Target, RNA 2',3'-cyclic phosphodiesterase from an unclassified Candidatus Omnitrophota: MLLVLHFTLMYSETLRTFIAIELSEELRQELRKLQQELKQSNIDAKWVKSENIHLTLKFLGNIDLNQIEQTKNILKETSRQVKPFHLHLSGVGAFPKLDYPRVLWVGVDEGENETTEIAKRLEEDLEKIGFQKENRPFSPHLTLARIHGSKNKDKLKSLIQQTTFISKNKTYVDKVTLFKSTLTPKGSIYNIIHQQPLFIV

Starting nanobody, numbered sequentially: QVQLVESGGGLVQPGGSLRLSCAASRSISSIYDVGWYRQAPGKERESVASHYDFEPPYYADSVKGRFTISRDNAKNTVYLQMNSLKPEDTAVYYCTTFHLSRPTASWGQGTQVTVSS

All structures and binding effects here come from computation, not measurement.

## Mutant 1

For binding to the target, H99→R + T104→E is predicted to be detrimental. In CDR3, R99 replaces histidine's hydrogen bond and packing against target E134 with a salt bridge, while E104 rests on target R136 as threonine did. The charges look complementary, but binder Y52 loses its hydrogen bond to target R146, which may offset any gain.

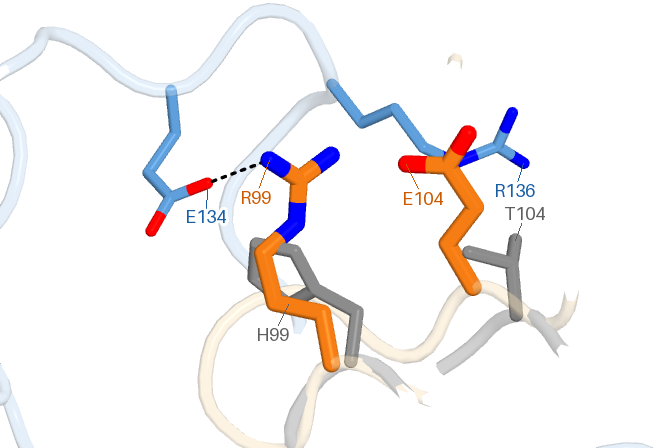
H99→R + T104→E beside target E134 and R136, with old side chains gray, new ones orange and target residues blue. These views use one predicted model apiece and draw its polar contacts as dashes; the description keeps to bonds found in a majority of the models.

## Mutant 2

The computed verdict on S30→R + Y58→F is reduced binding. R30 in CDR1 only grazes the target, near the like-charged R16. F58 in CDR2 still lies against target H148, but without the hydroxyl it cannot hydrogen-bond to target D44. The starting design remains the incumbent.

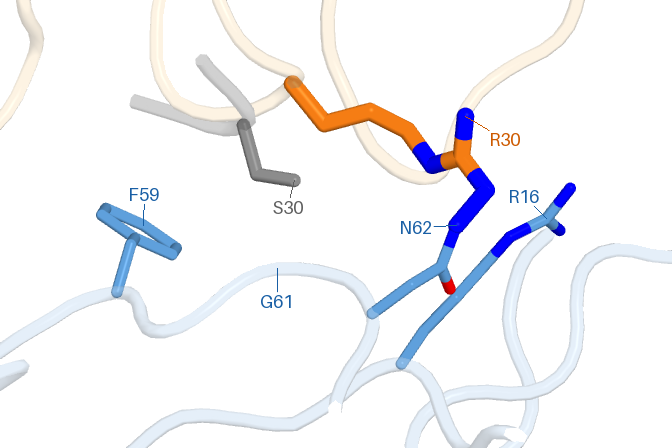
S30→R with target R16, F59, G61 and N62.

## Mutant 3

F54→G + E55→D + F98→I + P103→L leaves the binder's predicted hold on the target tighter. In CDR2, G54 gives up the ring's packing around target R16, F18 and F59, while D55 forms a salt bridge to target R146 that glutamate did not. In CDR3, I98 touches less than phenylalanine, but L103 extends from target F95 to V103, W105 and H141, a largely nonpolar patch suited to leucine. All four mutations pass into the new incumbent.

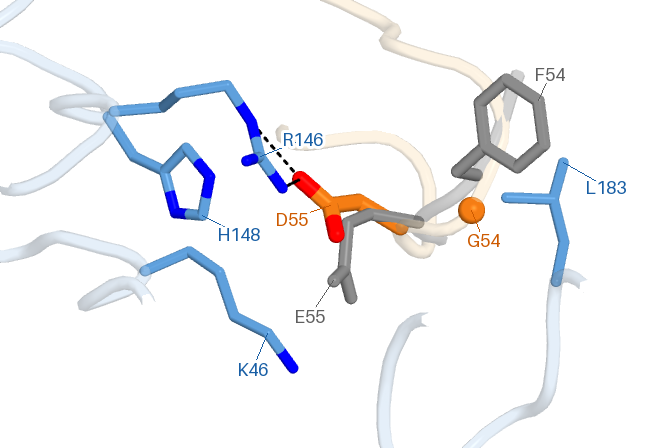
F54→G + E55→D with target K46, R146, H148 and L183, the old binder laid onto the new pose.

## Mutant 4

D33→Q + L100→N greatly weakens predicted binding. N100 loses leucine's packing against target R146, and position 33 in CDR1 makes no lasting contact before or after. The binder adopts a different pose, so the damage may extend well beyond that local loss.

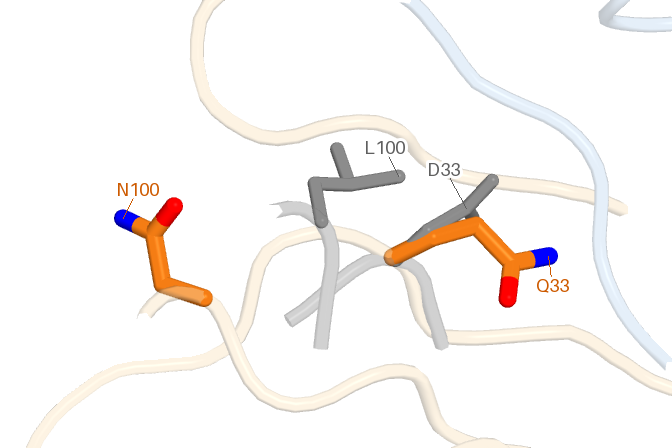
L100→N + D33→Q, the old binder laid onto the new pose, with no target residue close enough to draw.

## Mutant 5

Looked at I98→K + L100→Y today. Predicted call: reduces binding. K98 moves from target R102 to F95 and V103 and hydrogen-bonds to H141. Y100 leaves target R146 for T56, K58 and F59. Despite these new contacts, the pose shifts and binder H99 loses its hydrogen bond to target E134, so the larger residues may be displacing the loop.

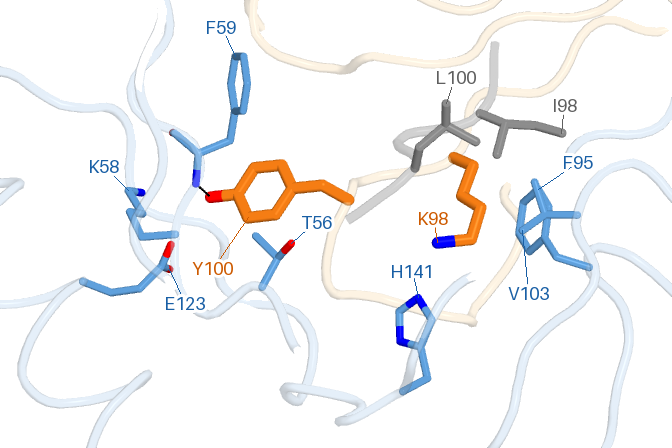
L100→Y + I98→K with target T56, K58, F59, V103 and H141.

## Mutant 6

S30→T + A105→E is predicted to be beneficial for binding. T30 drops serine's hydrogen bond to target R16 but packs against both R16 and G61. E105 in CDR3 keeps alanine's contact with target F95, adds P96 and forms a salt bridge with target R102, a plausible source of the gain. This pair joins the incumbent.

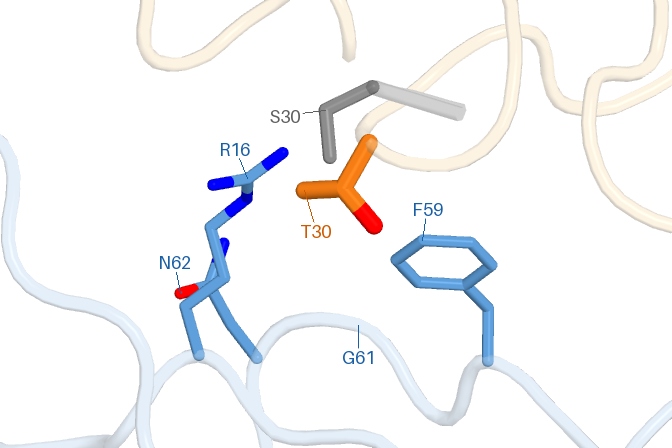
S30→T with target R16, F59, G61 and N62.

## Mutant 7

The modelled verdict on T30→G + Y52→L is essentially unchanged binding. G30 surrenders threonine's packing, and L52 stays against target R146 but loses tyrosine's hydrogen bond to target R16. Those lost contacts appear dispensable here. The incumbent stays.

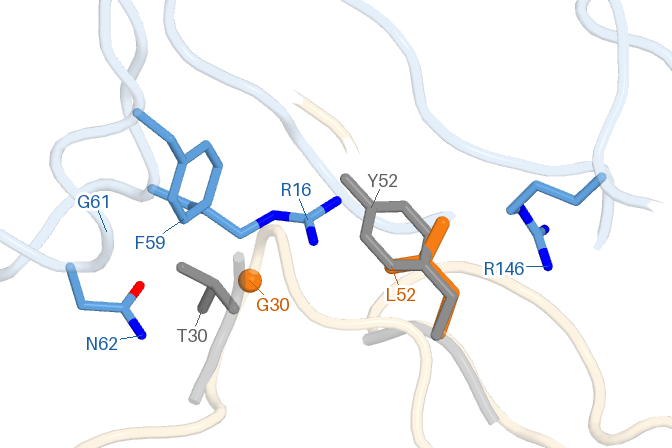
T30→G + Y52→L with target R16, F59, G61 and R146.

## Mutant 8

Y32→F + D53→N leaves the modelled hold looser than the incumbent's. F32 loses tyrosine's faint contact with target E134. N53 still hydrogen-bonds to target R16, but without aspartate's charge. Binder R26 also loses its hydrogen bond to target Q132, and binder L100 slips off target R146, so the cost may be indirect.

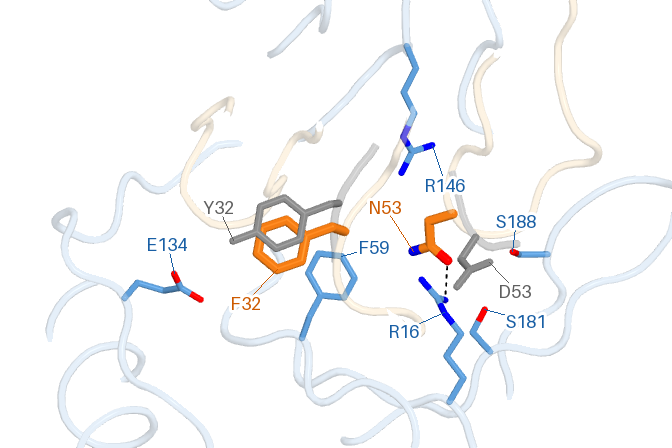
D53→N + Y32→F with target R16, F59, E134 and R146.

## Mutant 9

I31→G + P56→S improves predicted binding. G31 gives up most of isoleucine's contact with target F59, while S56 hydrogen-bonds to target K46 where proline had no stable partner. Binder Y32 gains a hydrogen bond to target E134 and binder T30 reaches target L60, although binder D55 loses its salt bridge to target R146. Greater backbone freedom may let CDR1 and CDR2 resettle. This mutant becomes the incumbent.

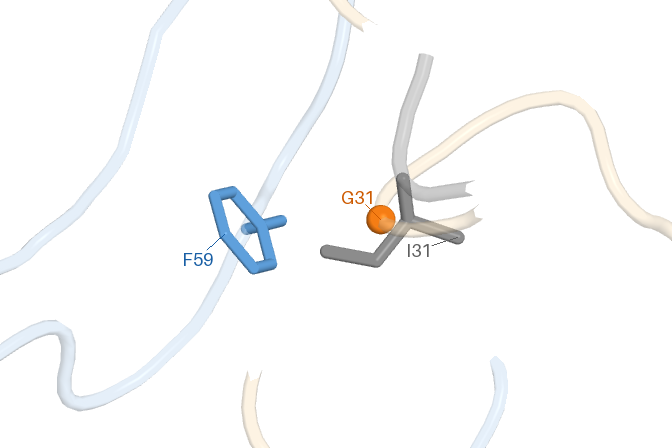
I31→G with target F59.

## Mutant 10

Next is Y52→G + Y58→L + S101→N + E105→K. Predicted call: sharply reduces binding. G52 loses the ring that lay against target K46, R146 and H148, though L58 still touches H148. N101 stays on target F59 and adds a hydrogen bond to the target's T56 backbone. K105 reverses the charge and loses the salt bridge to target R102. The losses at 52 and 105 are the likeliest causes.

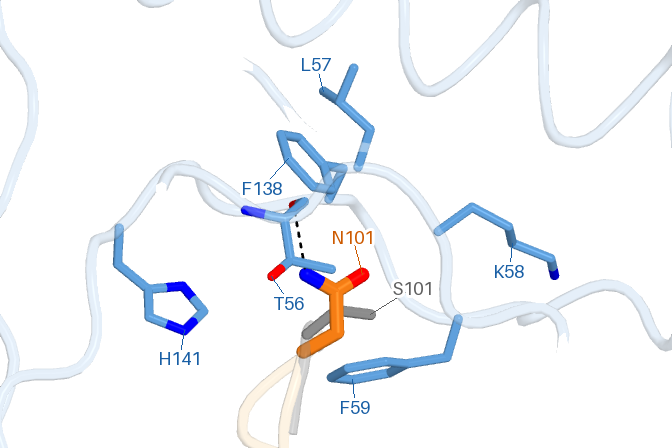
S101→N with target T56, K58, F59 and H141.

## Mutant 11

For binding, S56→P + H99→N + S101→T + T104→P is predicted to be strongly detrimental. P56 forfeits the hydrogen bond to target K46. N99 still hydrogen-bonds to target E134 but loses histidine's packing. T101 adds contact with target T56, and P104 stays on target R136. The prolines may also constrain their loops, and binder D33 loses the salt bridge it has in the incumbent with target R146.

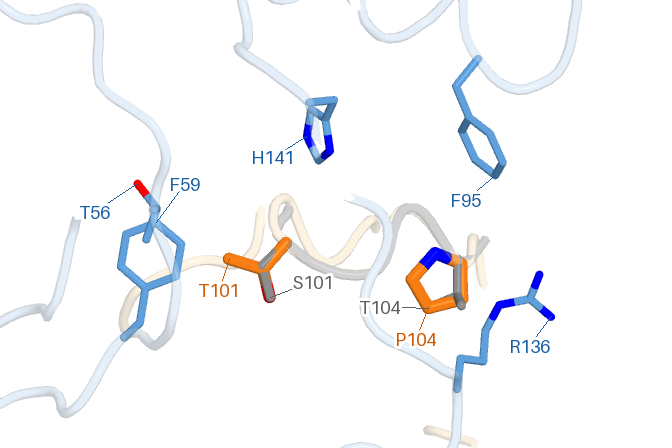
S101→T + T104→P with target T56, F59 and R136.

## Mutant 12

The computed verdict on L100→E + E105→F is reduced binding. E100 keeps leucine's contacts and gains a salt bridge to target R146, but binder D33 loses its own, so the arginine seems merely to change partners. F105 packs on target F95 and P96 yet cannot pair with target R102, again suggesting that the acid at 105 matters.

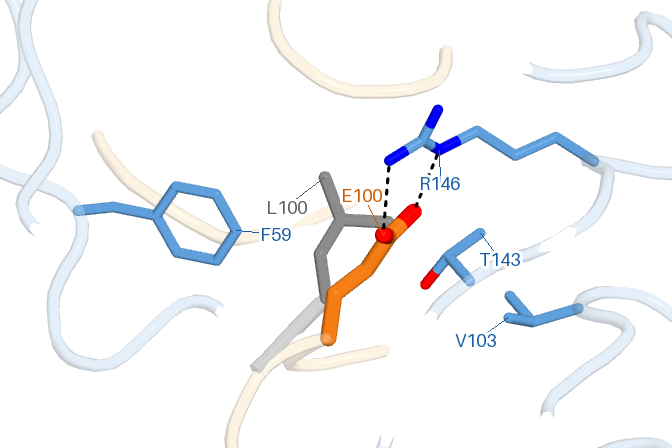
L100→E with target F59, V103, T143 and R146.

## Mutant 13

D55→K + L103→N loosens the predicted hold relative to the incumbent. D55 pairs with target K46 in the incumbent, whereas K55 puts a positive charge near target R146. Polar N103 keeps target F95 and H141 but no longer reaches V103 or W105. Both repulsion and poorer nonpolar packing could contribute.

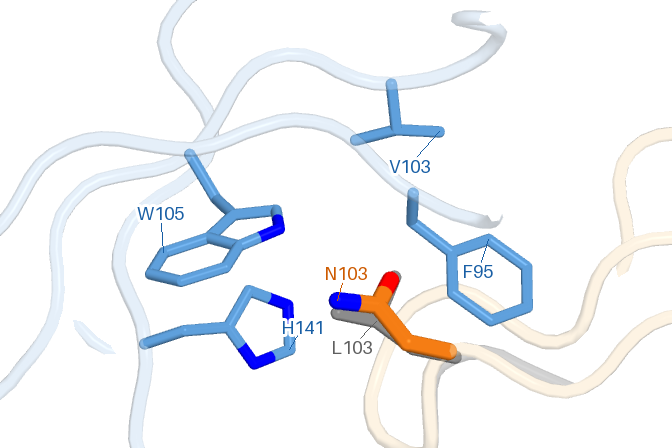
L103→N with target F95, V103, W105 and H141.

## Mutant 14

D53→S + G54→D has little effect on predicted binding. S53 gives up the salt bridge to target R16 but hydrogen-bonds to R16 and R146. D54 retains a hydrogen bond to target S188 and takes over the salt bridge to target K46 from binder D55. The loop's acids seem able to share this role. The incumbent stands.

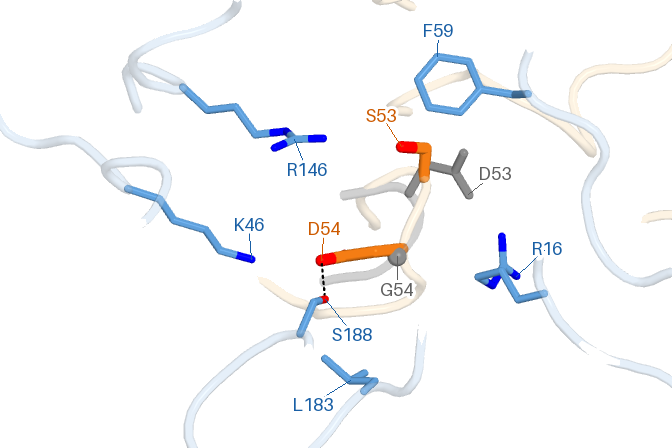
G54→D + D53→S with target R16, K46, R146 and S188.

## Mutant 15

Looked at D33→E + R102→H today. Predicted call: does little to binding. E33 preserves the salt bridge to target R146. Binder H102 still packs on target E134 and F138, but loses arginine's salt bridge to target E123 and hydrogen bond to the R136 backbone. These may contribute less than they appear to.

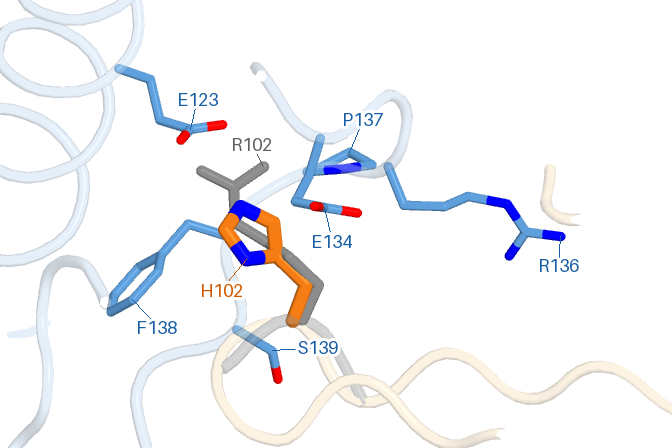
R102→H with target E123, E134, R136, P137 and F138.

## Mutant 16

Y58→F + R102→N is predicted to be about neutral for binding. F58 packs on target H148 as tyrosine does, and unlike in mutant 2 there is no hydrogen bond to target D44 to lose. Binder N102 keeps only a contact with target R136, further evidence that the arginine is replaceable.

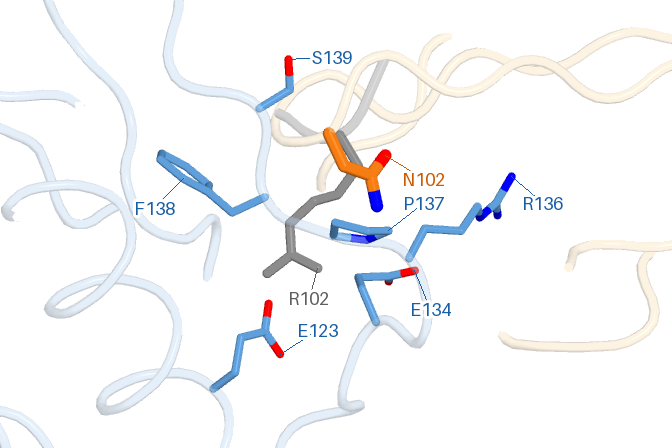
R102→N with target E123, E134, R136 and F138.

## Mutant 17

The modelled verdict on D53→E + D55→G + T96→R + L103→V is greatly reduced binding. E53 keeps the salt bridge to target R16, but G55 loses the one to target K46. R96 in CDR3 replaces a hydrogen bond to target R102 with a like charge beside it. The shorter binder V103 falls away from target V103 and W105. Any of these last three could be costly.

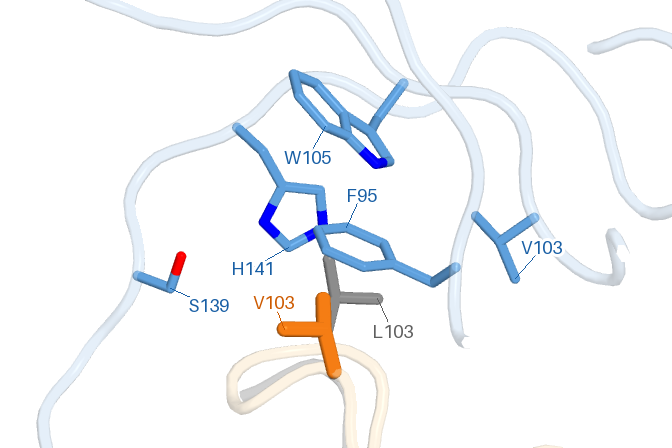
L103→V with target F95, V103, W105 and H141.

## Final design

The best design is mutant 9, predicted to bind far better than the start, with a confidently modelled interface. It carries S30→T + I31→G + F54→G + E55→D + P56→S + F98→I + P103→L + A105→E.

Final sequence: QVQLVESGGGLVQPGGSLRLSCAASRSISTGYDVGWYRQAPGKERESVASHYDGDSPYYADSVKGRFTISRDNAKNTVYLQMNSLKPEDTAVYYCTTIHLSRLTESWGQGTQVTVSS

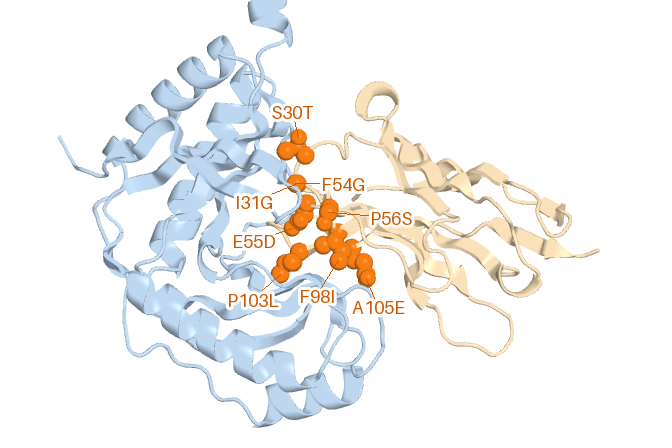
The final complex, with the target pale blue, the binder pale orange and side chains that differ from the start as orange spheres.

## What the predictions favor

Because mutations came in groups, each position's role is an inference. In CDR3, the predictions favor leucine at 103, large and nonpolar enough to span target F95, V103, W105 and H141. They favor glutamate at 105 and threonine at 96 facing target R102, leucine at 100 against target F59 and R146, and histidine at 99 on target E134.

The target's basic K46 and R146 suit acids and small polar residues: an acid at binder 33, aspartate at 55 or 54, and serine at 56. Binder 52 appears to need some bulk, with glycine accommodated at 31 and 54. Binder 102 tolerates histidine or asparagine despite the lost contacts.

The predictions disfavor positive charges at binder 55, 96 and 105, a smaller or polar residue at 103, and proline at 56. They also give little reward for a new salt bridge that only displaces an existing one.